# Side-chain swaps in a minibinder for a bacterial acyl-CoA thioesterase

The target is a bacterial acyl-CoA thioesterase, an enzyme that hydrolyses acyl-CoA thioesters.

Target sequence: MPVERRKSAAVAPKAVRESLTEVADLMFPPDANMHGTVFGGKVLQMVDKAASVCAMRHSGKPCVTVAMERVEFLIPIRVGTFLIAQARVHHVGRTSMEVGVEVYAEDMPGGTRQHTNSCLVTMVAVDTHGRPASVPGLLMETPEEKERWAAAERRRAARRSGA

Starting 86-residue binder: MLNAANAIEQLGLFLGNASGFNFEVPGISEESLEEAIRELREVYREYGVSEEEIDRAAEEVRELFREDPRVAYLVRIYVRILRELD

Computed backbone of the complex, before any changes:
């Protein structure tokens, strides 16, 4: 039974690549504390924006952020770096999307790229009244995409059995 | 999935994001703020959020409501989503 063909919407499924999203920004002194470390809230805003655009591209609908889990916190981010947030859909339900966001820092002028954070963001598509609305299924084209789906399915199964 | 340890942060993310949309909200006074807070407390308890965190979330909702009465409706949307989320 193909996982990518599970019923999650009335429309044709969309490939992961159709909603890939990258957001980039320069970290200036107002983004950081007095020691030059960028505020976690700034990073969170970038993650939320990247996940939101990604989810709206997949669903074709407005989306709201329901939950965020920080999977890895690797390094502090410094003023003067170029932050990049890359979002992709890992999994879809009927109205929900799990969006993975990877955050990188680069020194200007485009030196090495350091992975700084990984986040999983739960987005839900909504109508004009804020009611959950259905989303297209996810078409997975690579082993990595299938693995992300399988991992999400394991997390969902663990939640159902943990009562 | 709601993480009970970060419930207030997740509520803030939802409210900040959702307030950016112009939802068609039924009459602002139709749903009482206290009813929205009661529903939030119930769902947070189901998720294992501590009473201390629930009280703090309720106070934040009350403060936000003063600035934007739509908060009461948005909180009810959030509760519905949390109850329907697999």
């Amino acid at each position: 039974m193909p996982v990518e063909r599970r019923k999650s919407a009335a429309v044709a499924p969309k490939a992961v690549r159709e909603s890939l999203t990258e957001v980039a920004d320069l970290m200036f002194p107002p983004d950081a504390n007095m020691h030059g470390t960028v505020f976690g809230g700034k990073v969170l805003q970038m993650v939320d924006k990247a996940a939101s655009v990604c989810a709206m591209r997949h669903s074709g609908k407005p989306c709201v952020t329901v939950a965020m889990e920080r999977v890895e916190f690797l390094i502090p981010i410094r003023v003067g770096t170029f932050l990049i947030a890359q979002a992709r859909v890992h999994h879809v339900g009927r109205t929900s999307m799990e969006v993975g966001v990877e955050v990188y820092a680069e020194d200007m002028p485009g030196g090495t790229r350091q992975h700084t954070n990984s986040c999983l963001v739960t987005m839900v598509a909504v109508d004009t009244h804020g009611r959950p609305a259905s989303v297209p299924g996810l078409l997975m084209e690579t082993p990595e995409e299938k693995e992300r789906w399988a991992a999400a399915e394991r997390r969902r199964a663990a939640r159902r059995s943990g009562a | 999935m709601l993480n009970a340890a970060n419930a207030i942060e997740q509520l803030g993310l939802f409210l900040g994001n959702a307030s950016g949309f112009n939802f068609e909200v039924p009459g602002i006074s139709e749903e009482s703020l206290e009813e929205a807070i009661r529903e939030l407390r119930e769902v947070y308890r189901e998720y294992g959020v501590s009473e201390e965190e629930i009280d703090r979330a309720a106070e934040e909702v009350r403060e936000l409501f003063r600035e934007d009465p739509r908060v009461a409706y948005l909180v009810r949307i959030y509760v519905r989503i949390l109850r329907e989320l697999d």

The site centres on the target's largely hydrophobic strand from C63 to E69, neighbouring strand residues T122 and V124, and the loop from V126 to P132. The binder meets it with helix 1, the following loop and helix 4. All structures and binding outcomes here come from computation, and none from measurement. Each variant is built on, and compared with, the working design, the best one so far.

## F14M

F14M gives a large predicted loss. In binder helix 1, F14 rests against target V64 and T65; with methionine, no reliable binding arrangement emerges. A flexible chain probably cannot replace the broad, rigid ring on this strand. The starting binder remains the working design.

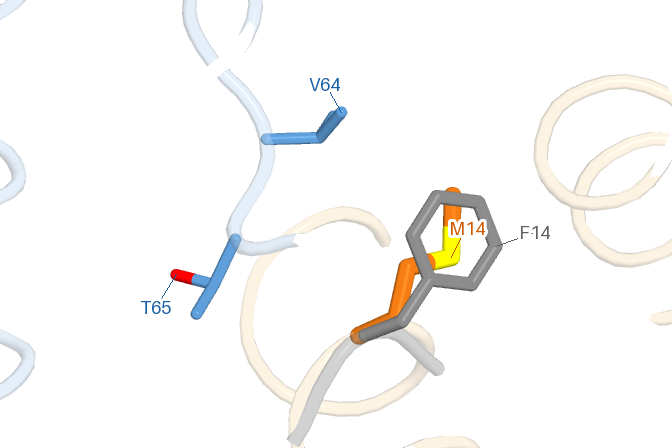
F14M beside target V64 and T65, with the old side chain gray, the new one orange and target residues blue. Each close-up shows one of several predicted models, with close polar atoms joined by dashes; the description keeps to bonds found in a majority of the models.

## Q10I+F14L+N17S

The modelled interface deteriorates sharply with Q10I+F14L+N17S, which is dropped. These helix 1 residues line the target strand: Q10 at A67, F14 and N17 at V64 and T65, with N17 also hydrogen bonding to target S52 and the T65 backbone. The variant has no dependable placement. Losing the F14 ring again is a plausible cause, though the swaps cannot be separated.

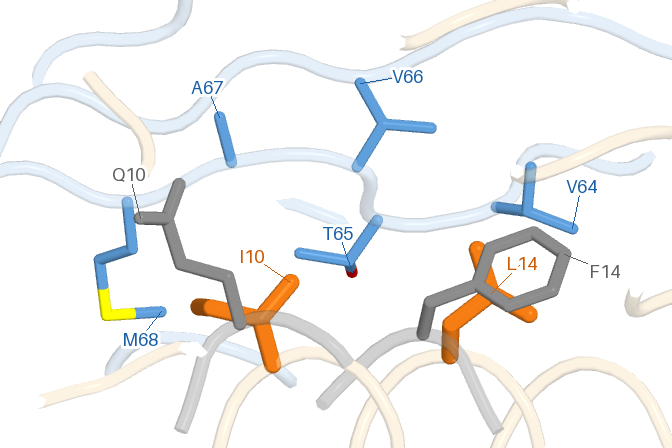
Q10I and F14L along target residues V64 to M68.

## M1V+I81Q

M1V+I81Q also produces a large predicted loss and is discarded. Binder M1 touches target R159, while I81 in helix 4 sits on target V66 and V124. After the swaps, the binder's position is uncertain. A polar amide seems ill suited to two valines, but M1V may contribute.

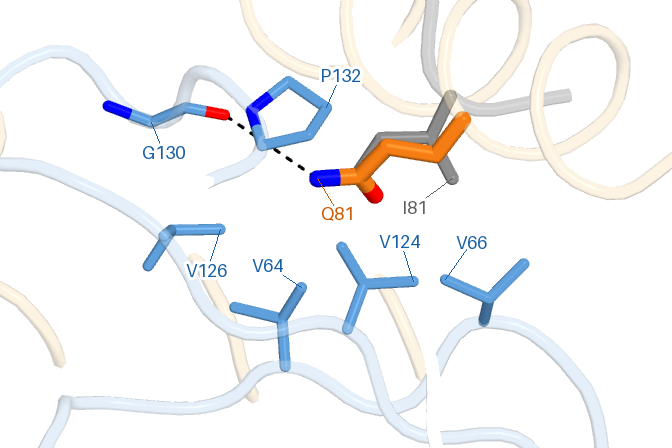
I81Q near target V66, V124 and P132.

## N17H+Y73F+R80E

With N17H+Y73F+R80E, predicted binding falls steeply, and the working design stands. Histidine enlarges binder position 17, phenylalanine removes the hydroxyl that binder Y73 offers to the target H129 backbone, and R80E reverses a positive charge near target R131. That reversal looks helpful in principle, but no credible complex remains in which to judge it.

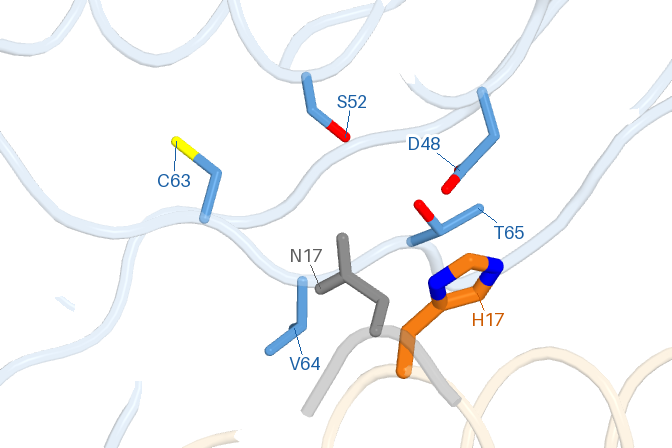
N17H among target D48, S52, V64 and T65.

## F23Y+E24H+R80D

F23Y+E24H+R80D brings a plain predicted loss and is not kept. In the binder loop, F23 spans target V126, T128, H129 and G130, whereas tyrosine reaches only the last two. Binder H24 keeps the backbone pairing with target T128 but loses the hydrogen bond E24 makes to H129.

Binder D80 and E84 gain salt bridges to target R131 and R94, respectively, while binder N17 loses its bond to target S52. The new charge pairs apparently fail to offset the poorer fit elsewhere.

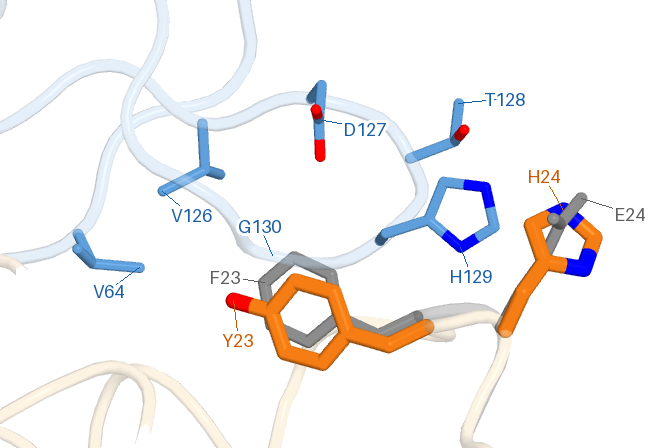
F23Y and E24H against the target loop from V126 to G130.

## E9D+F23Y+E84V

A large predicted loss follows E9D+F23Y+E84V, so it is set aside. Aspartate shortens binder E9, the salt-bridge partner of target R70. Tyrosine again adds a hydroxyl at the target loop, and valine removes the charge of binder E84, which grazes target R94 and P132. With no trustworthy complex, the cause stays unresolved.

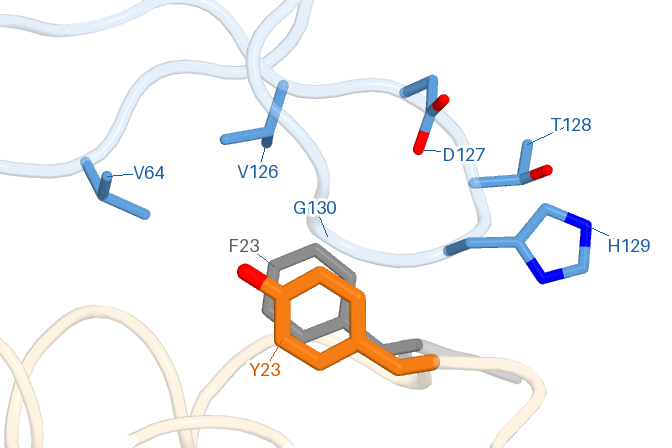
F23Y beside target V126, T128, H129 and G130.

## N17S

N17S alone yields a clear predicted gain and enters the working design. Serine keeps the contact with target T65 and the hydrogen bond to its backbone, but gives up S52 and V64. Binder L13, F14 and E24 also shed contacts, with target M68, T65 and T128 respectively.

These losses do not explain the gain. Perhaps a smaller donor lets helix 1 sit more comfortably against the strand. The result also suggests that serine was not the main problem in Q10I+F14L+N17S.

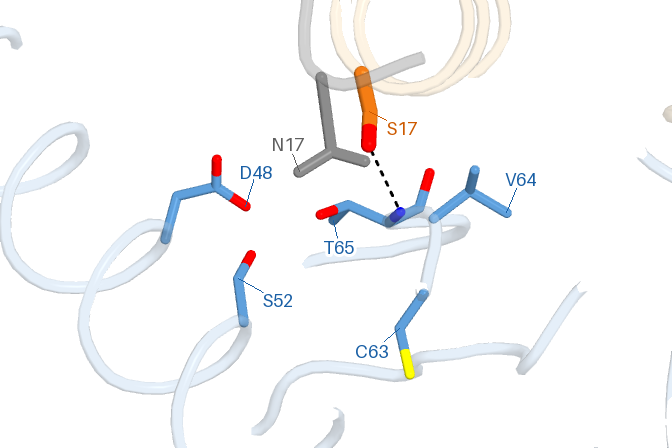
N17S near target S52, V64 and T65.

## Q10D+F23M+I81T

Q10D+F23M+I81T makes the modelled interface much worse and is rejected. Binder Q10 now only brushes target V66 and A67, but F23 still covers the target loop and I81 still lies on V66 and V124. The variant has no settled binding mode. Losing both an aromatic ring and hydrophobic bulk could account for this.

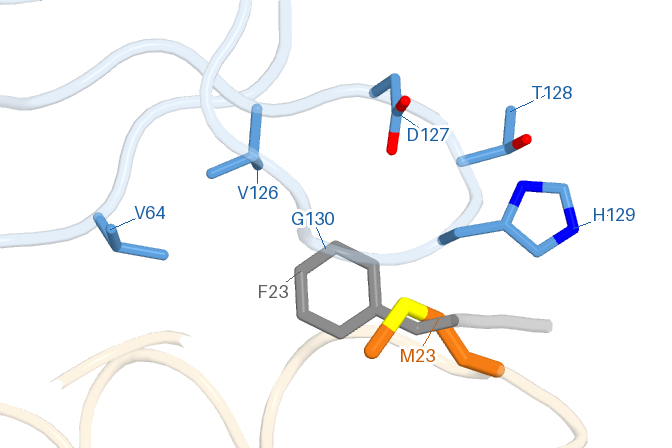
F23M at target V126 to G130, with the variant superimposed on the earlier design's pose.

## F21Y+I77N

The modelled interface improves clearly with F21Y+I77N, and both swaps are kept. In the binder loop, Y21 preserves the ring's contacts with target P62, C63 and V64 and adds a hydrogen bond to the C63 backbone. In helix 4, N77 trades isoleucine's contacts with target G130 and R131 for hydrogen bonds to the backbone of H129 and G130.

Both swaps seem to supply partners for exposed target backbone, although their separate contributions are unknown.

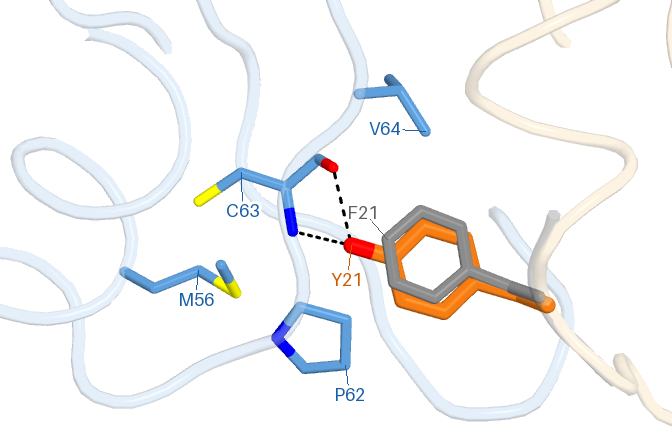
F21Y alongside target M56, P62, C63 and V64.

## S17H+Y73N

For S17H+Y73N the outcome is a large predicted loss, and neither swap is retained. Binder H17 makes broader contact than serine, hydrogen bonding to target D48, T65 and the C63 backbone. Binder N73, however, loses tyrosine's hold on the ring and backbone of target H129. Its shorter reach may be responsible, or histidine may crowd the strand despite its extra bonds.

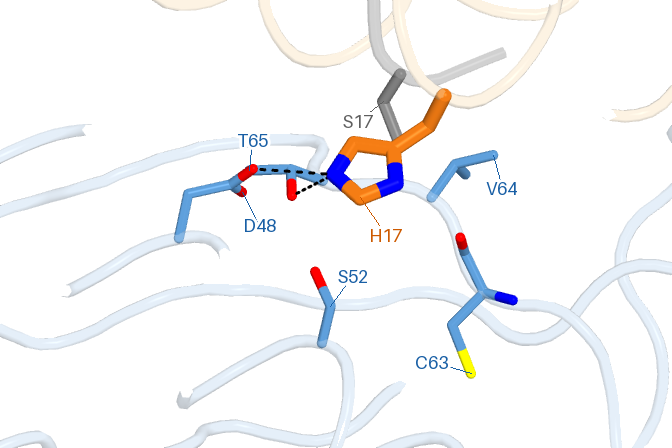
S17H among target D48, C63, V64 and T65.

## S17Y+L82F

Predicted binding drops heavily with S17Y+L82F, leaving the working design unchanged. Binder Y17 abandons target T65 for P62, and F82 in helix 4 presses on target V66, which leucine only skims. The whole binder shifts. It picks up contacts, including a backbone bond from its M1 to target M68, but its Y21 loses target C63. The added bulk probably displaces it.

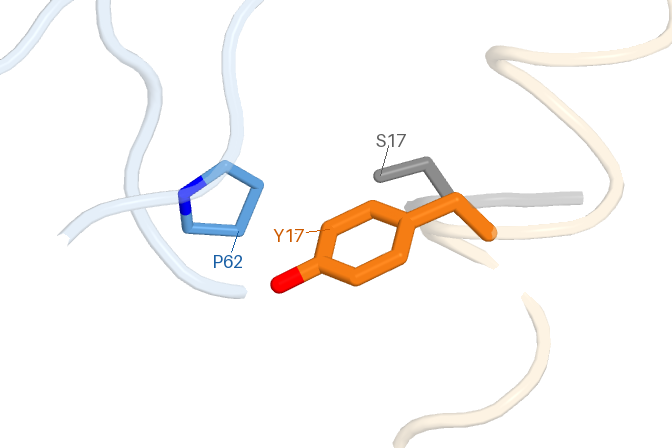
S17Y near target P62, with the old binder superimposed on the new pose.

## F14I+Y21L+Y78V

F14I+Y21L+Y78V ends in a large predicted loss and goes no further. Aliphatic chains replace the binder's rings at F14, on target V64, at Y21, on P62 to V64, and at Y78, lightly against V66. No convincing complex forms. Hydrophobicity alone seems insufficient along this strand, though no single swap can be blamed.

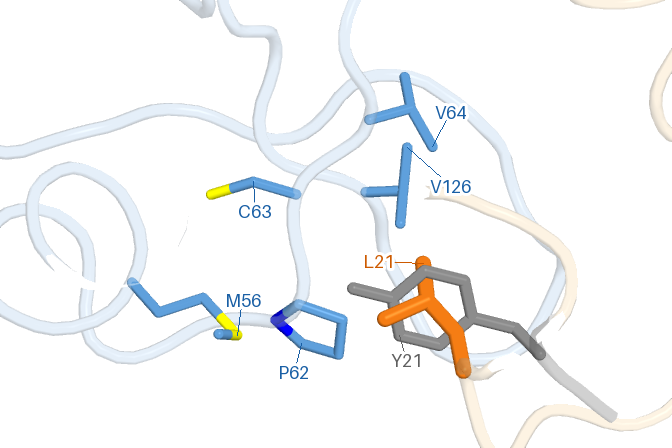
Y21L near target P62, C63 and V64.

## Y21V

On its own, Y21V causes a plain predicted loss, so tyrosine stays. Valine reaches only target P62, losing C63, V64 and the backbone hydrogen bond. Binder S17 also lies less closely against target T65, and binder E24 loses its bond to target H129. The ring appears both to cover the strand and to position its neighbours.

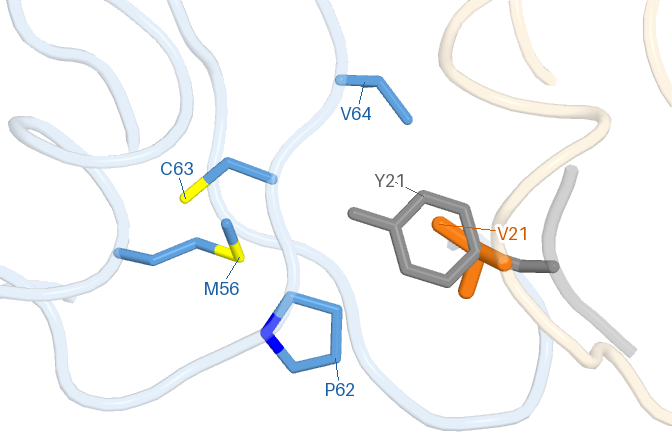
Y21V beside target P62, C63 and V64.

## S17L+F23M+L85K

The modelled interface deteriorates severely under S17L+F23M+L85K, which is not adopted. Leucine removes the hydroxyl facing the target T65 backbone, and methionine removes the ring on the target loop. Lysine adds charge where binder L85 lies loosely near target V66, S96 and T122. The binder finds no reliable position, and any of these changes could contribute.

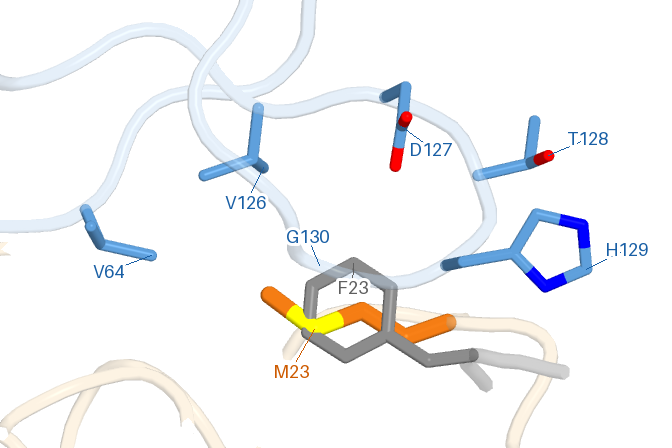
F23M facing target V126, T128, H129 and G130.

## N6H+Q10N+P26E

N6H+Q10N+P26E delivers a clear predicted gain, and all three swaps join the working design. Binder N10 settles against target A67 and hydrogen bonds to the M68 backbone, where glutamine made only glancing contact with the strand. Binder E26 forms a salt bridge with target R131 from a loop position where proline had no lasting contact.

Binder Y78 also regains its contact and backbone hydrogen bond with target V66. Binder position 6 has no persistent target partner before or after. The new polar contacts plausibly explain the gain, but no swap is isolated.

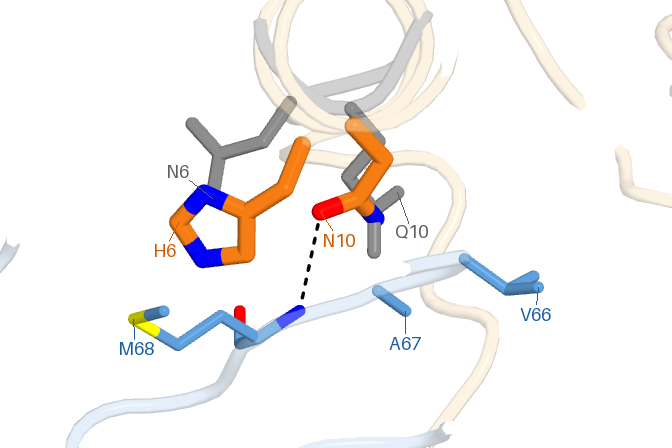
Q10N and N6H with target V66, A67 and M68.

## The resulting design

The best design carries N6H+Q10N+N17S+F21Y+P26E+I77N. Its predicted binding is far better than the starting binder's, and its interface is modelled with confidence.

Final sequence: MLNAAHAIENLGLFLGSASGYNFEVEGISEESLEEAIRELREVYREYGVSEEEIDRAAEEVRELFREDPRVAYLVRNYVRILRELD

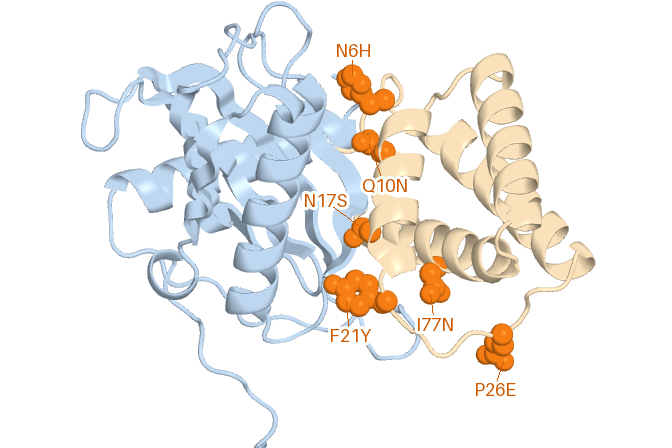
The whole final complex, with the target pale blue, the binder pale orange and side chains that differ from the start as orange spheres.

## What this target wants

The predictions favor aromatic and hydrophobic cover combined with hydrogen bonds to the target's backbone. Along the target strand, they favor binder F14 on V64, Y21 across P62 to V64, and a small donor, S17, at T65. These positions have support from single swaps. Binder N10 and Y78 extend the backbone bonding to target M68 and V66, while I81 covers target V66 and V124.

At the target loop, the favored arrangement has binder F23 across V126 to G130, E24 pairing with T128 and H129, and Y73 and N77 bonding to the backbone. Acidic binder residues E26, E84 and D86 meet target R131, R94 and R159 around the edge. Evidence for these positions is less direct, coming from combined swaps or contacts alone.

The predictions argue against removing the rings at binder positions 14 and 21. More tentatively, they disfavor bulky residues at 17, replacing F23 or Y73, and polar residues at 81. An added salt bridge or hydrogen bond is not enough for a predicted gain when the same variant disturbs these anchors.